Researcher: The target is a bacterial ABM domain-containing protein: MAVKIIIVRRVPREKEEDLRPLLLKMRALANTCPGYISGETLINYDDPEERLVISSWRALENWQDWVEDPRRRELQSQVDALLGSETLYSIYYNG

The starting binder is this nanobody, with residues numbered sequentially along each chain: EVQLVESGGGLVKPGGSLRLSCAASGRTDSLATMAWFRQAPGKEREFVSAISSGGSTYYADSVKGRFTISRDNAKNSLYLQMNSLRAEDTAVYYCAAIFVNLRHFPDEYFRYWGQGTLVTVSS

In silico complex, binder last:
Amino acid sequence: MAVKIIIVRRVPREKEEDLRPLLLKMRALANTCPGYISGETLINYDDPEERLVISSWRALENWQDWVEDPRRRELQSQVDALLGSETLYSIYYNG
Amino acid sequence: EVQLVESGGGLVKPGGSLRLSCAASGRTDSLATMAWFRQAPGKEREFVSAISSGGSTYYADSVKGRFTISRDNAKNSLYLQMNSLRAEDTAVYYCAAIFVNLRHFPDEYFRYWGQGTLVTVSS
């Protein structure tokens, strides 16, 4: 069953340029992984420091394998160090 | 691989207290969300409490104010302090973990599980 992963980050304006290449690398890596469908980045209209990513996968297990990928973990560690705040994940499926 | 082992369960009278522990081993450096779940006989497993890698805590309404979750990253351990125990808290308690910080805690999101520790609250 396909899933959509809602990923929320708080991105201070001064950190946006340093963050961009890390997230681009992360999406490029995910795109090489089994079951990856697509990714879309959204900015909250009323709160531009809130970033939402919709990451789509063919199955929950595909995303769970990606979560444990050492390359993803390394990039996410760099994102966390840069932002100083937590990335939050929610898993959805079509209703 | 991550292994989780619970301990600290037992028999306690209503109004009593217990402290559960969960020891993590293996690739523990990437653990983000750690959580407690419980399952009473004949019931579905339900969320009890969670703690993020940054220390944010979450509680089911039924335990809020009575239970306190904590973690010790140096010891790779998760704890649940259970106070004011009630008969309805009787269950097998499970430790669970995943490598991302979750906003919601359905049990199917968690990849790593302990074998459980039994808590019985009875007169």

Modeller: All structures and binding changes here are computed predictions, not measurements.

Researcher: The first trial puts phenylalanine in place of Leu102, a residue in the binder's CDR3 loop that grazes the target's Tyr89 and Ile91. What outcome for binding would you anticipate?

Modeller: Essentially no predicted change. The ring settles against both residues and the target's Trp63, but the binder's Arg103 loses its backbone hydrogen bond to Tyr89. Gain and loss may cancel. The starting design remains the incumbent, our best so far.

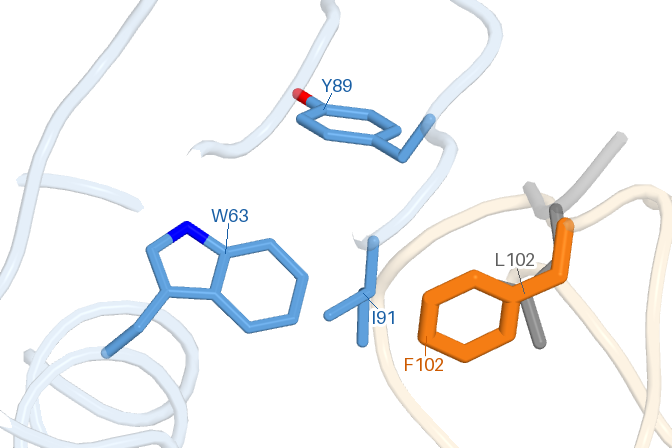
Phenylalanine (orange) in place of the binder's Leu102 (gray), with the target's Trp63, Tyr89 and Ile91 in blue. Here and below, any dashes link polar atoms that lie close in one sampled model; the text counts only contacts that most of the models share.

Researcher: Take lysine in place of Tyr109 and glycine in place of Tyr112. Tyr109 lies against the target's Ile91 and hydrogen-bonds to its backbone, while Tyr112 touches and hydrogen-bonds to the target's Glu68. Is this variant tighter or looser than the incumbent?

Modeller: Far looser, by prediction, with no reliable bound arrangement. Removing two aromatic rings may cost packing or loop support, but neither swap can be blamed individually.

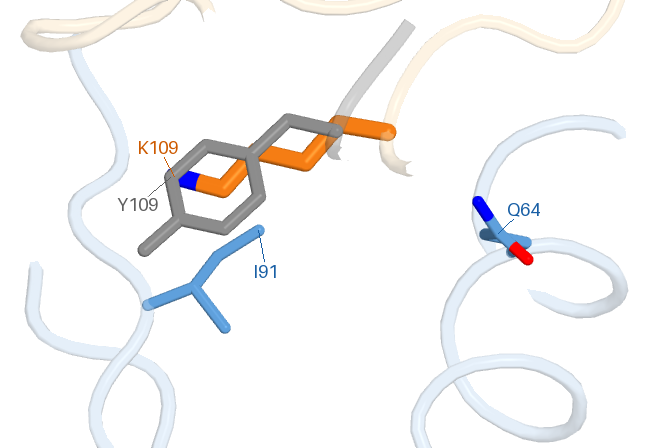
Lysine in place of Tyr109, with the target's Gln64 and Ile91.

Researcher: The binder's Ser52, in CDR2, hydrogen-bonds to the target's Glu86, and Arg103 pairs backbone to backbone with the target's Tyr89. How would glycine in place of Ser52 and leucine in place of Arg103 change the interaction?

Modeller: It is expected to stay about the same, so neither swap is kept. Glycine gives up the Glu86 bond, while leucine keeps the backbone pairing and rests on the target's Leu88. New hydrogen bonds may compensate, from the binder's Asn101 to Glu86 and its Arg27 to the target's Glu68 backbone.

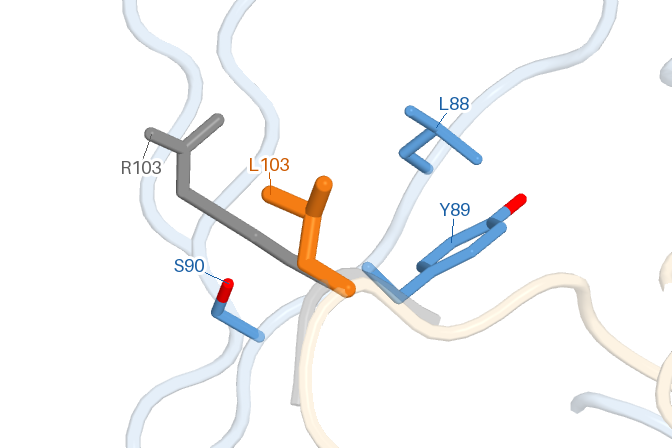
Leucine in place of Arg103, with the target's Leu88, Tyr89 and Ser90.

Researcher: What would you anticipate from alanine in place of His104, which only brushes the target's Ser90?

Modeller: Essentially no change in modelled binding. Alanine makes no lasting contact. The same Arg27 and Asn101 bonds appear, and the binder's Phe99 comes off the target's Arg73. The histidine seems to contribute little in this design.

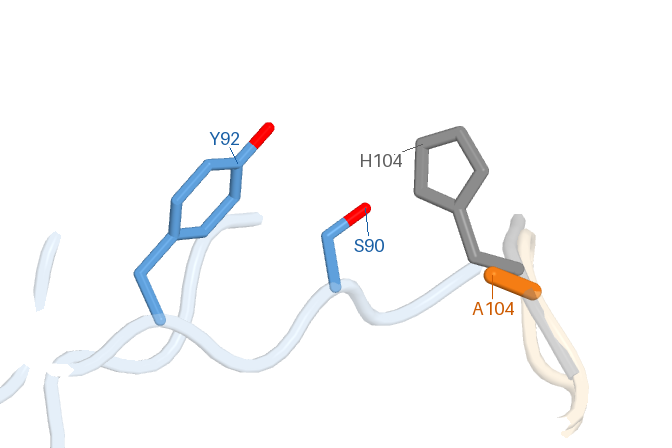
Alanine in place of His104, with the target's Ser90 and Tyr92.

Researcher: The binder's Val100 nestles against the target's Trp63, Val67 and Tyr89. Is binding tighter or looser with proline in place of Val100?

Modeller: Looser, the prediction says. Proline touches the same three residues. Elsewhere the binder's Asp29 gains a salt bridge to the target's Arg73, and its Ser53 and Asn101 replace Ser52 in bonding to the target's Glu86. These contacts don't explain the decline, though proline's restricted backbone may strain the loop.

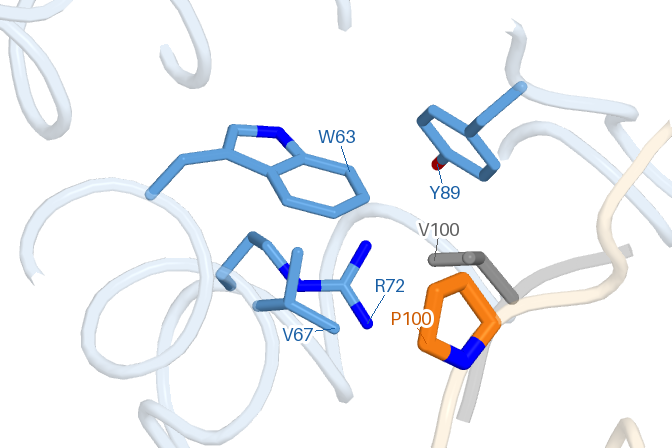
Proline in place of Val100, with the target's Trp63, Val67 and Tyr89.

Researcher: The binder's Arg111 lies against the target's Gln64 and Glu68, forming salt bridges with Asp65 and Glu68. How would glutamine in place of Arg111 change the interaction?

Modeller: It is predicted to weaken it. Glutamine still touches Gln64 and hydrogen-bonds to Glu68, but a neutral amide cannot form salt bridges. This acidic stretch of helix appears to favor a positive partner here.

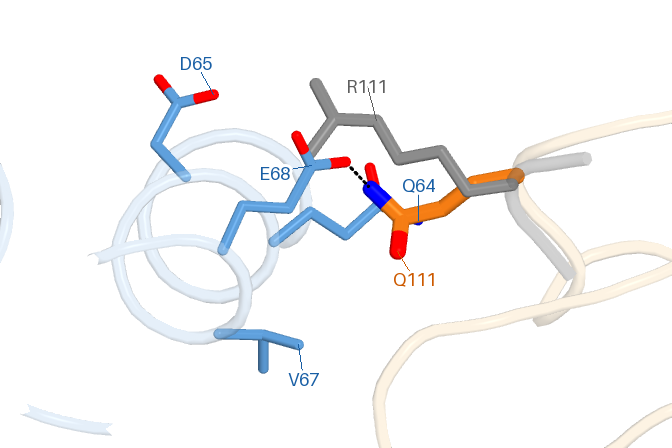
Glutamine in place of Arg111, with the target's Gln64, Asp65 and Glu68.

Researcher: What would you expect from methionine in place of Leu102, the residue skimming the target's Tyr89 and Ile91?

Modeller: Essentially unchanged computed binding. Methionine sits more firmly on Ile91, while the binder's Arg111 loses its packing against the target's Glu68. As with phenylalanine, another hydrophobic side chain seems to serve equally well.

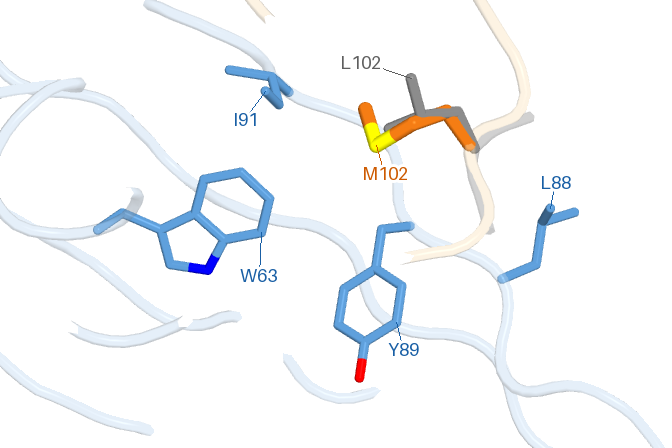
Methionine in place of Leu102, with the target's Trp63, Tyr89 and Ile91.

Researcher: The binder's Phe99 leans on the target's Glu68 and Arg73. Is a variant with isoleucine in place of Phe99 tighter or looser?

Modeller: Neither; predicted affinity roughly matches the incumbent's. Isoleucine keeps both contacts and adds the target's Val67, but the binder's Val100 and Arg111 lose packing against the target's Trp63 and Gln64, respectively. An aromatic ring appears optional here.

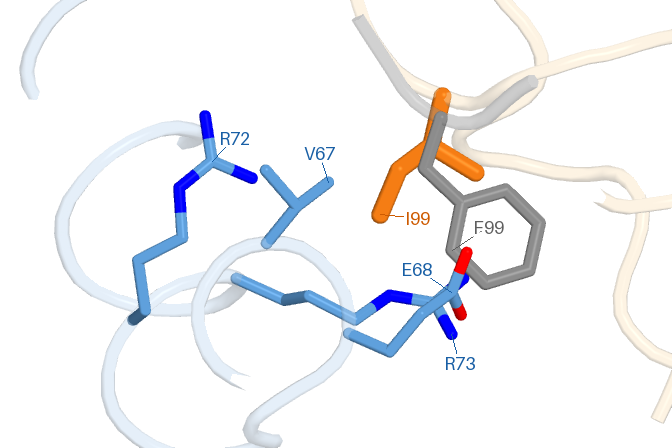
Isoleucine in place of Phe99, with the target's Val67, Glu68 and Arg73.

Researcher: Consider histidine in place of Arg103, the backbone partner of the target's Tyr89, and tyrosine in place of Arg111, which bridges to the target's Asp65 and Glu68. How would they change the interaction?

Modeller: They would weaken it greatly, by prediction, leaving no dependable pose. Losing Arg111's charge is a plausible cause given the glutamine result, although histidine may contribute.

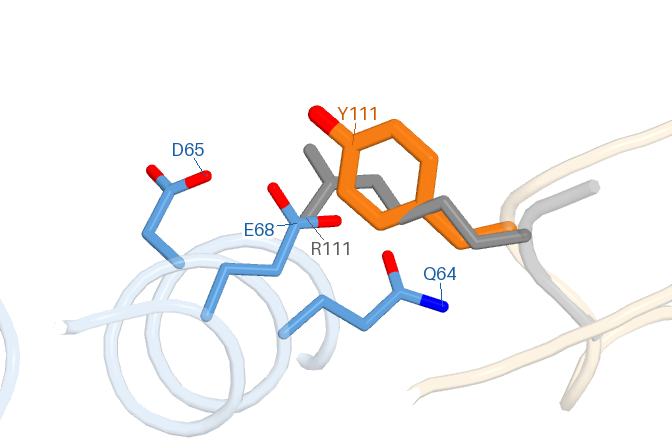
Tyrosine in place of Arg111, with the target's Gln64, Asp65 and Glu68.

Researcher: What do you anticipate from arginine in place of Val100 and tryptophan in place of Asn101? The valine meets the target's Trp63, Val67 and Tyr89, and the asparagine pairs with Tyr89 through their backbones.

Modeller: A steep predicted decline. The binder can't be placed with confidence, so its new contacts are unknown. A charge on that hydrophobic patch, the bulk of two larger residues, or both could disrupt the fit.

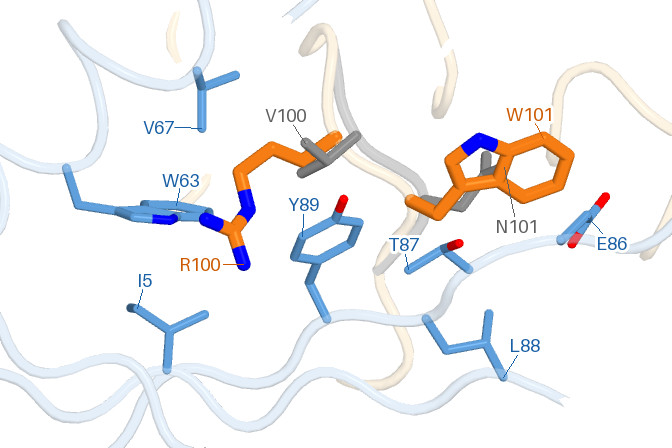
Arginine in place of Val100 and tryptophan in place of Asn101, overlaid on the incumbent's pose, with the target's Trp63, Val67, Glu86 and Tyr89.

Researcher: Now take tyrosine in place of Phe99, against the target's Glu68 and Arg73, and leucine in place of Val100, on that same hydrophobic patch. Tighter or looser?

Modeller: Much looser in the model, again without a trustworthy pose. Both swaps are chemically conservative, but both add size, so space may be limited. The trial doesn't separate their effects.

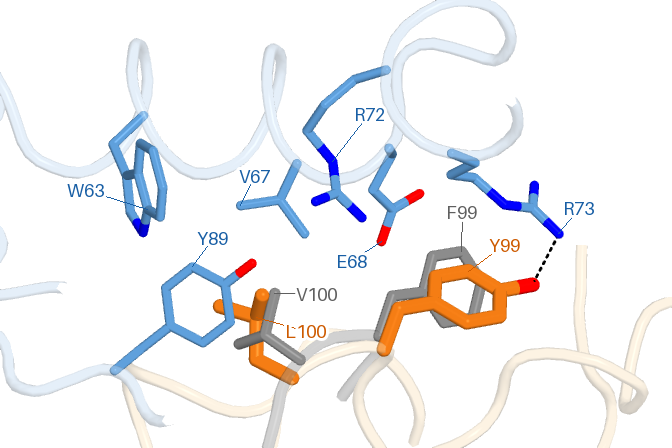
Tyrosine in place of Phe99 and leucine in place of Val100, with the target's Trp63, Val67, Glu68, Arg73 and Tyr89.

Researcher: How would threonine in place of Ser52 and glutamate in place of Phe99 change the interaction? The serine bonds to the target's Glu86, and the phenylalanine contacts its Glu68 and Arg73.

Modeller: They are expected to weaken it. Threonine preserves the hydrogen bond. Glutamate forms a salt bridge with Arg73 but presses against the like-charged Glu68, and the binder's Tyr112 loses its packing there. Repulsion may outweigh the new bridge, though neither swap appears alone.

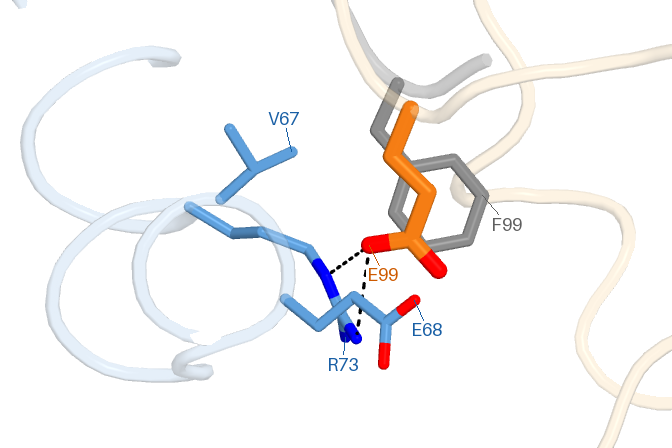
Glutamate in place of Phe99, with the target's Val67, Glu68 and Arg73.

Researcher: What would you anticipate from glutamate in place of Tyr112, which rests against the target's Glu68 and hydrogen-bonds to it?

Modeller: A large improvement in predicted binding, making this the new incumbent. Glu112 gives up both contacts and sits near Glu68's negative charge, while the binder's Arg111 gains a hydrogen bond to the target's Gln64. Removing the ring might let Arg111 settle better, but the contacts don't account for so large a gain.

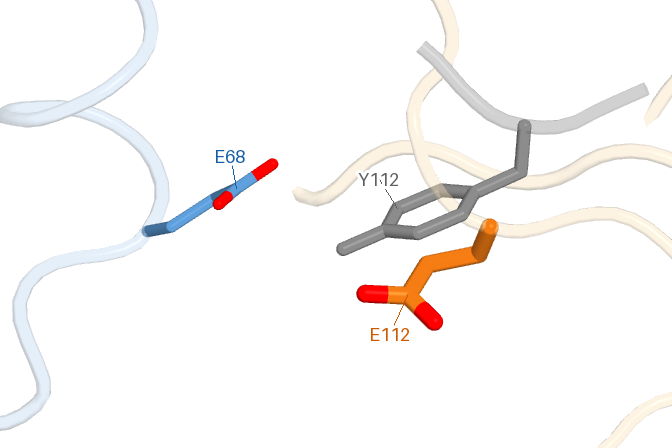
Glutamate in place of Tyr112, with the target's Glu68.

Researcher: In this incumbent, Arg103 touches the target's Leu88 and pairs with its Tyr89, while Tyr109 lies against the target's Leu60 and Ile91. Is binding tighter or looser with leucine in place of Arg103 and phenylalanine in place of Tyr109?

Modeller: Tighter, as modelled, and both swaps carry forward. Those contacts persist, and Phe109 adds a backbone hydrogen bond to the target's Gln64. Less polar side chains probably suit these hydrophobic neighbors. Leucine also appeared in an earlier, neutral pair, but neither trial isolates its effect.

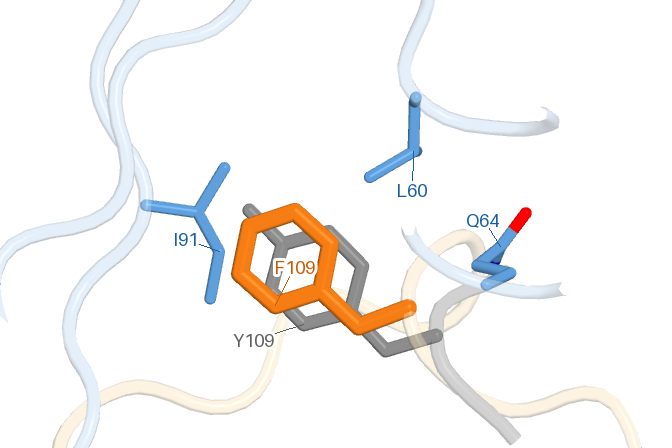
Phenylalanine in place of Tyr109, with the target's Leu60, Gln64 and Ile91.

Researcher: The binder's Arg27, in CDR1, makes a backbone hydrogen bond to the target's Arg73 despite their like charges. Its Arg111 bridges to the target's Asp65 and Glu68 and bonds to Gln64 and the Glu61 backbone. How would lysine in place of Arg27 and glutamate in place of Arg111 change the interaction?

Modeller: They are predicted to weaken it sharply. Glu111 still touches Gln64 and Glu68, but repulsion replaces the salt bridges. Lys27 has no stable contact, and the binder's Asp29 and Ser30 lose hydrogen bonds to Arg73, though its Ser53 gains one to the target's Glu86. Charge reversal is a likely cause, perhaps compounded by the CDR1 losses.

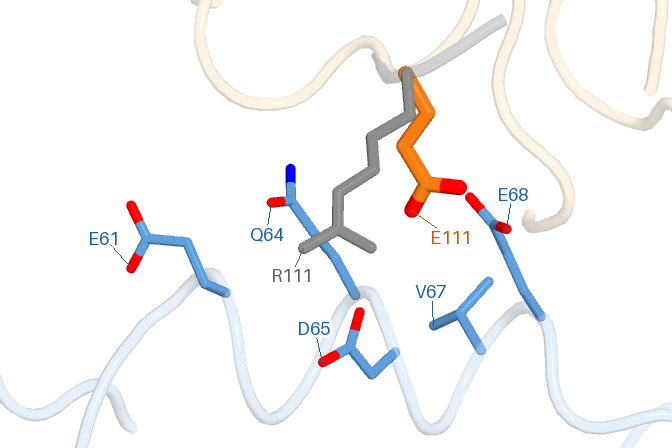
Glutamate in place of Arg111, with the target's Glu61, Gln64, Asp65 and Glu68.

Researcher: What do you expect from asparagine in place of Leu102, now in light contact with the target's Trp63, Tyr89 and Ile91?

Modeller: A large decline in computed binding, with no convincing placement on the target. Phenylalanine and methionine were tolerated in the starting design, so this position probably needs hydrophobic character, however slight its contacts look.

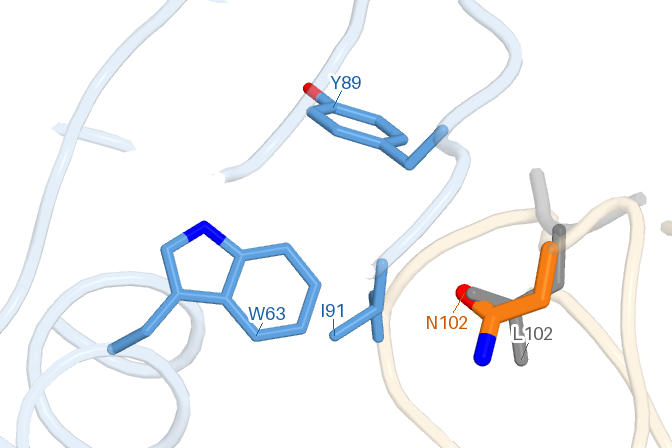
Asparagine in place of Leu102, with the target's Trp63, Tyr89 and Ile91.

Researcher: The binder's His104 now rests on the target's Ser90 and Ile91 and hydrogen-bonds to the Ile91 backbone, while its Pro106 has no persistent target contact. With asparagine in place of His104 and serine in place of Pro106, is binding tighter or looser?

Modeller: Tighter, by prediction, so both swaps are kept. Asparagine retains the Ser90 contact and the Ile91 bond, and serine stays off the target. The binder's Ser30 and Arg111 lose hydrogen bonds to the target's Arg73 and Gln64, respectively. The contacts leave the gain unexplained; either swap might ease the loop's shape.

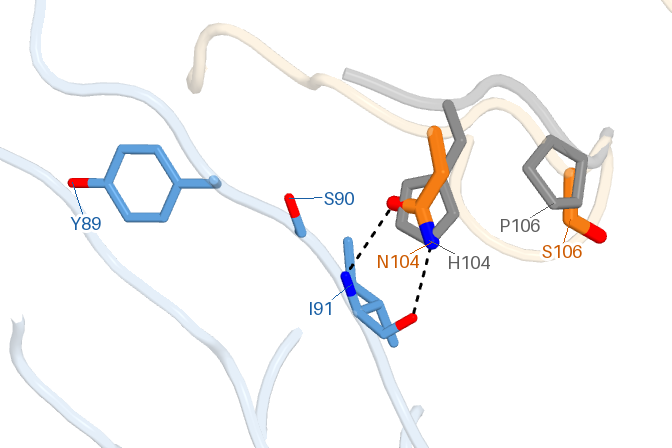
Asparagine in place of His104 and serine in place of Pro106, with the target's Tyr89, Ser90 and Ile91.

Researcher: Which design comes out best overall?

Modeller: The one carrying Leu103, Asn104, Ser106, Phe109 and Glu112. It has a confidently modelled interface and is predicted to bind far better than the start: EVQLVESGGGLVKPGGSLRLSCAASGRTDSLATMAWFRQAPGKEREFVSAISSGGSTYYADSVKGRFTISRDNAKNSLYLQMNSLRAEDTAVYYCAAIFVNLLNFSDEFFREWGQGTLVTVSS

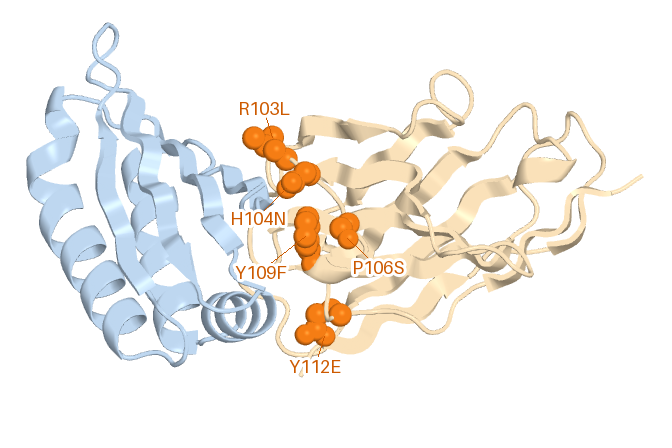
The whole final complex, with the target pale blue, the binder pale orange and side chains that differ from the start as orange spheres.

Researcher: What does this target want from a binder?

Modeller: The predictions favor a CDR3 spanning the target's helix and strand. Binder positions 101 and 103 pair with the target's Tyr89 backbone, and 104 bonds to its Ile91 backbone. Compact Val100 suits the target's Trp63, Val67 and Tyr89, flanked by hydrophobic residues at binder positions 99 and 102, with Leu103 and Phe109 covering nearby nonpolar surface. The binder's Arg111 supplies positive charge to the target's Asp65 and Glu68, while CDR1 and CDR2 add polar contacts to its Arg73 and Glu86.

On the binder, the predictions argue against removing the charge at 111, a small polar residue at 102, or proline at 100. Paired swaps also caution against extra bulk across 99 to 101 and an acid at 99. Yet they favor glutamate over tyrosine at 112, so a nearby like charge is not enough to rule out a swap.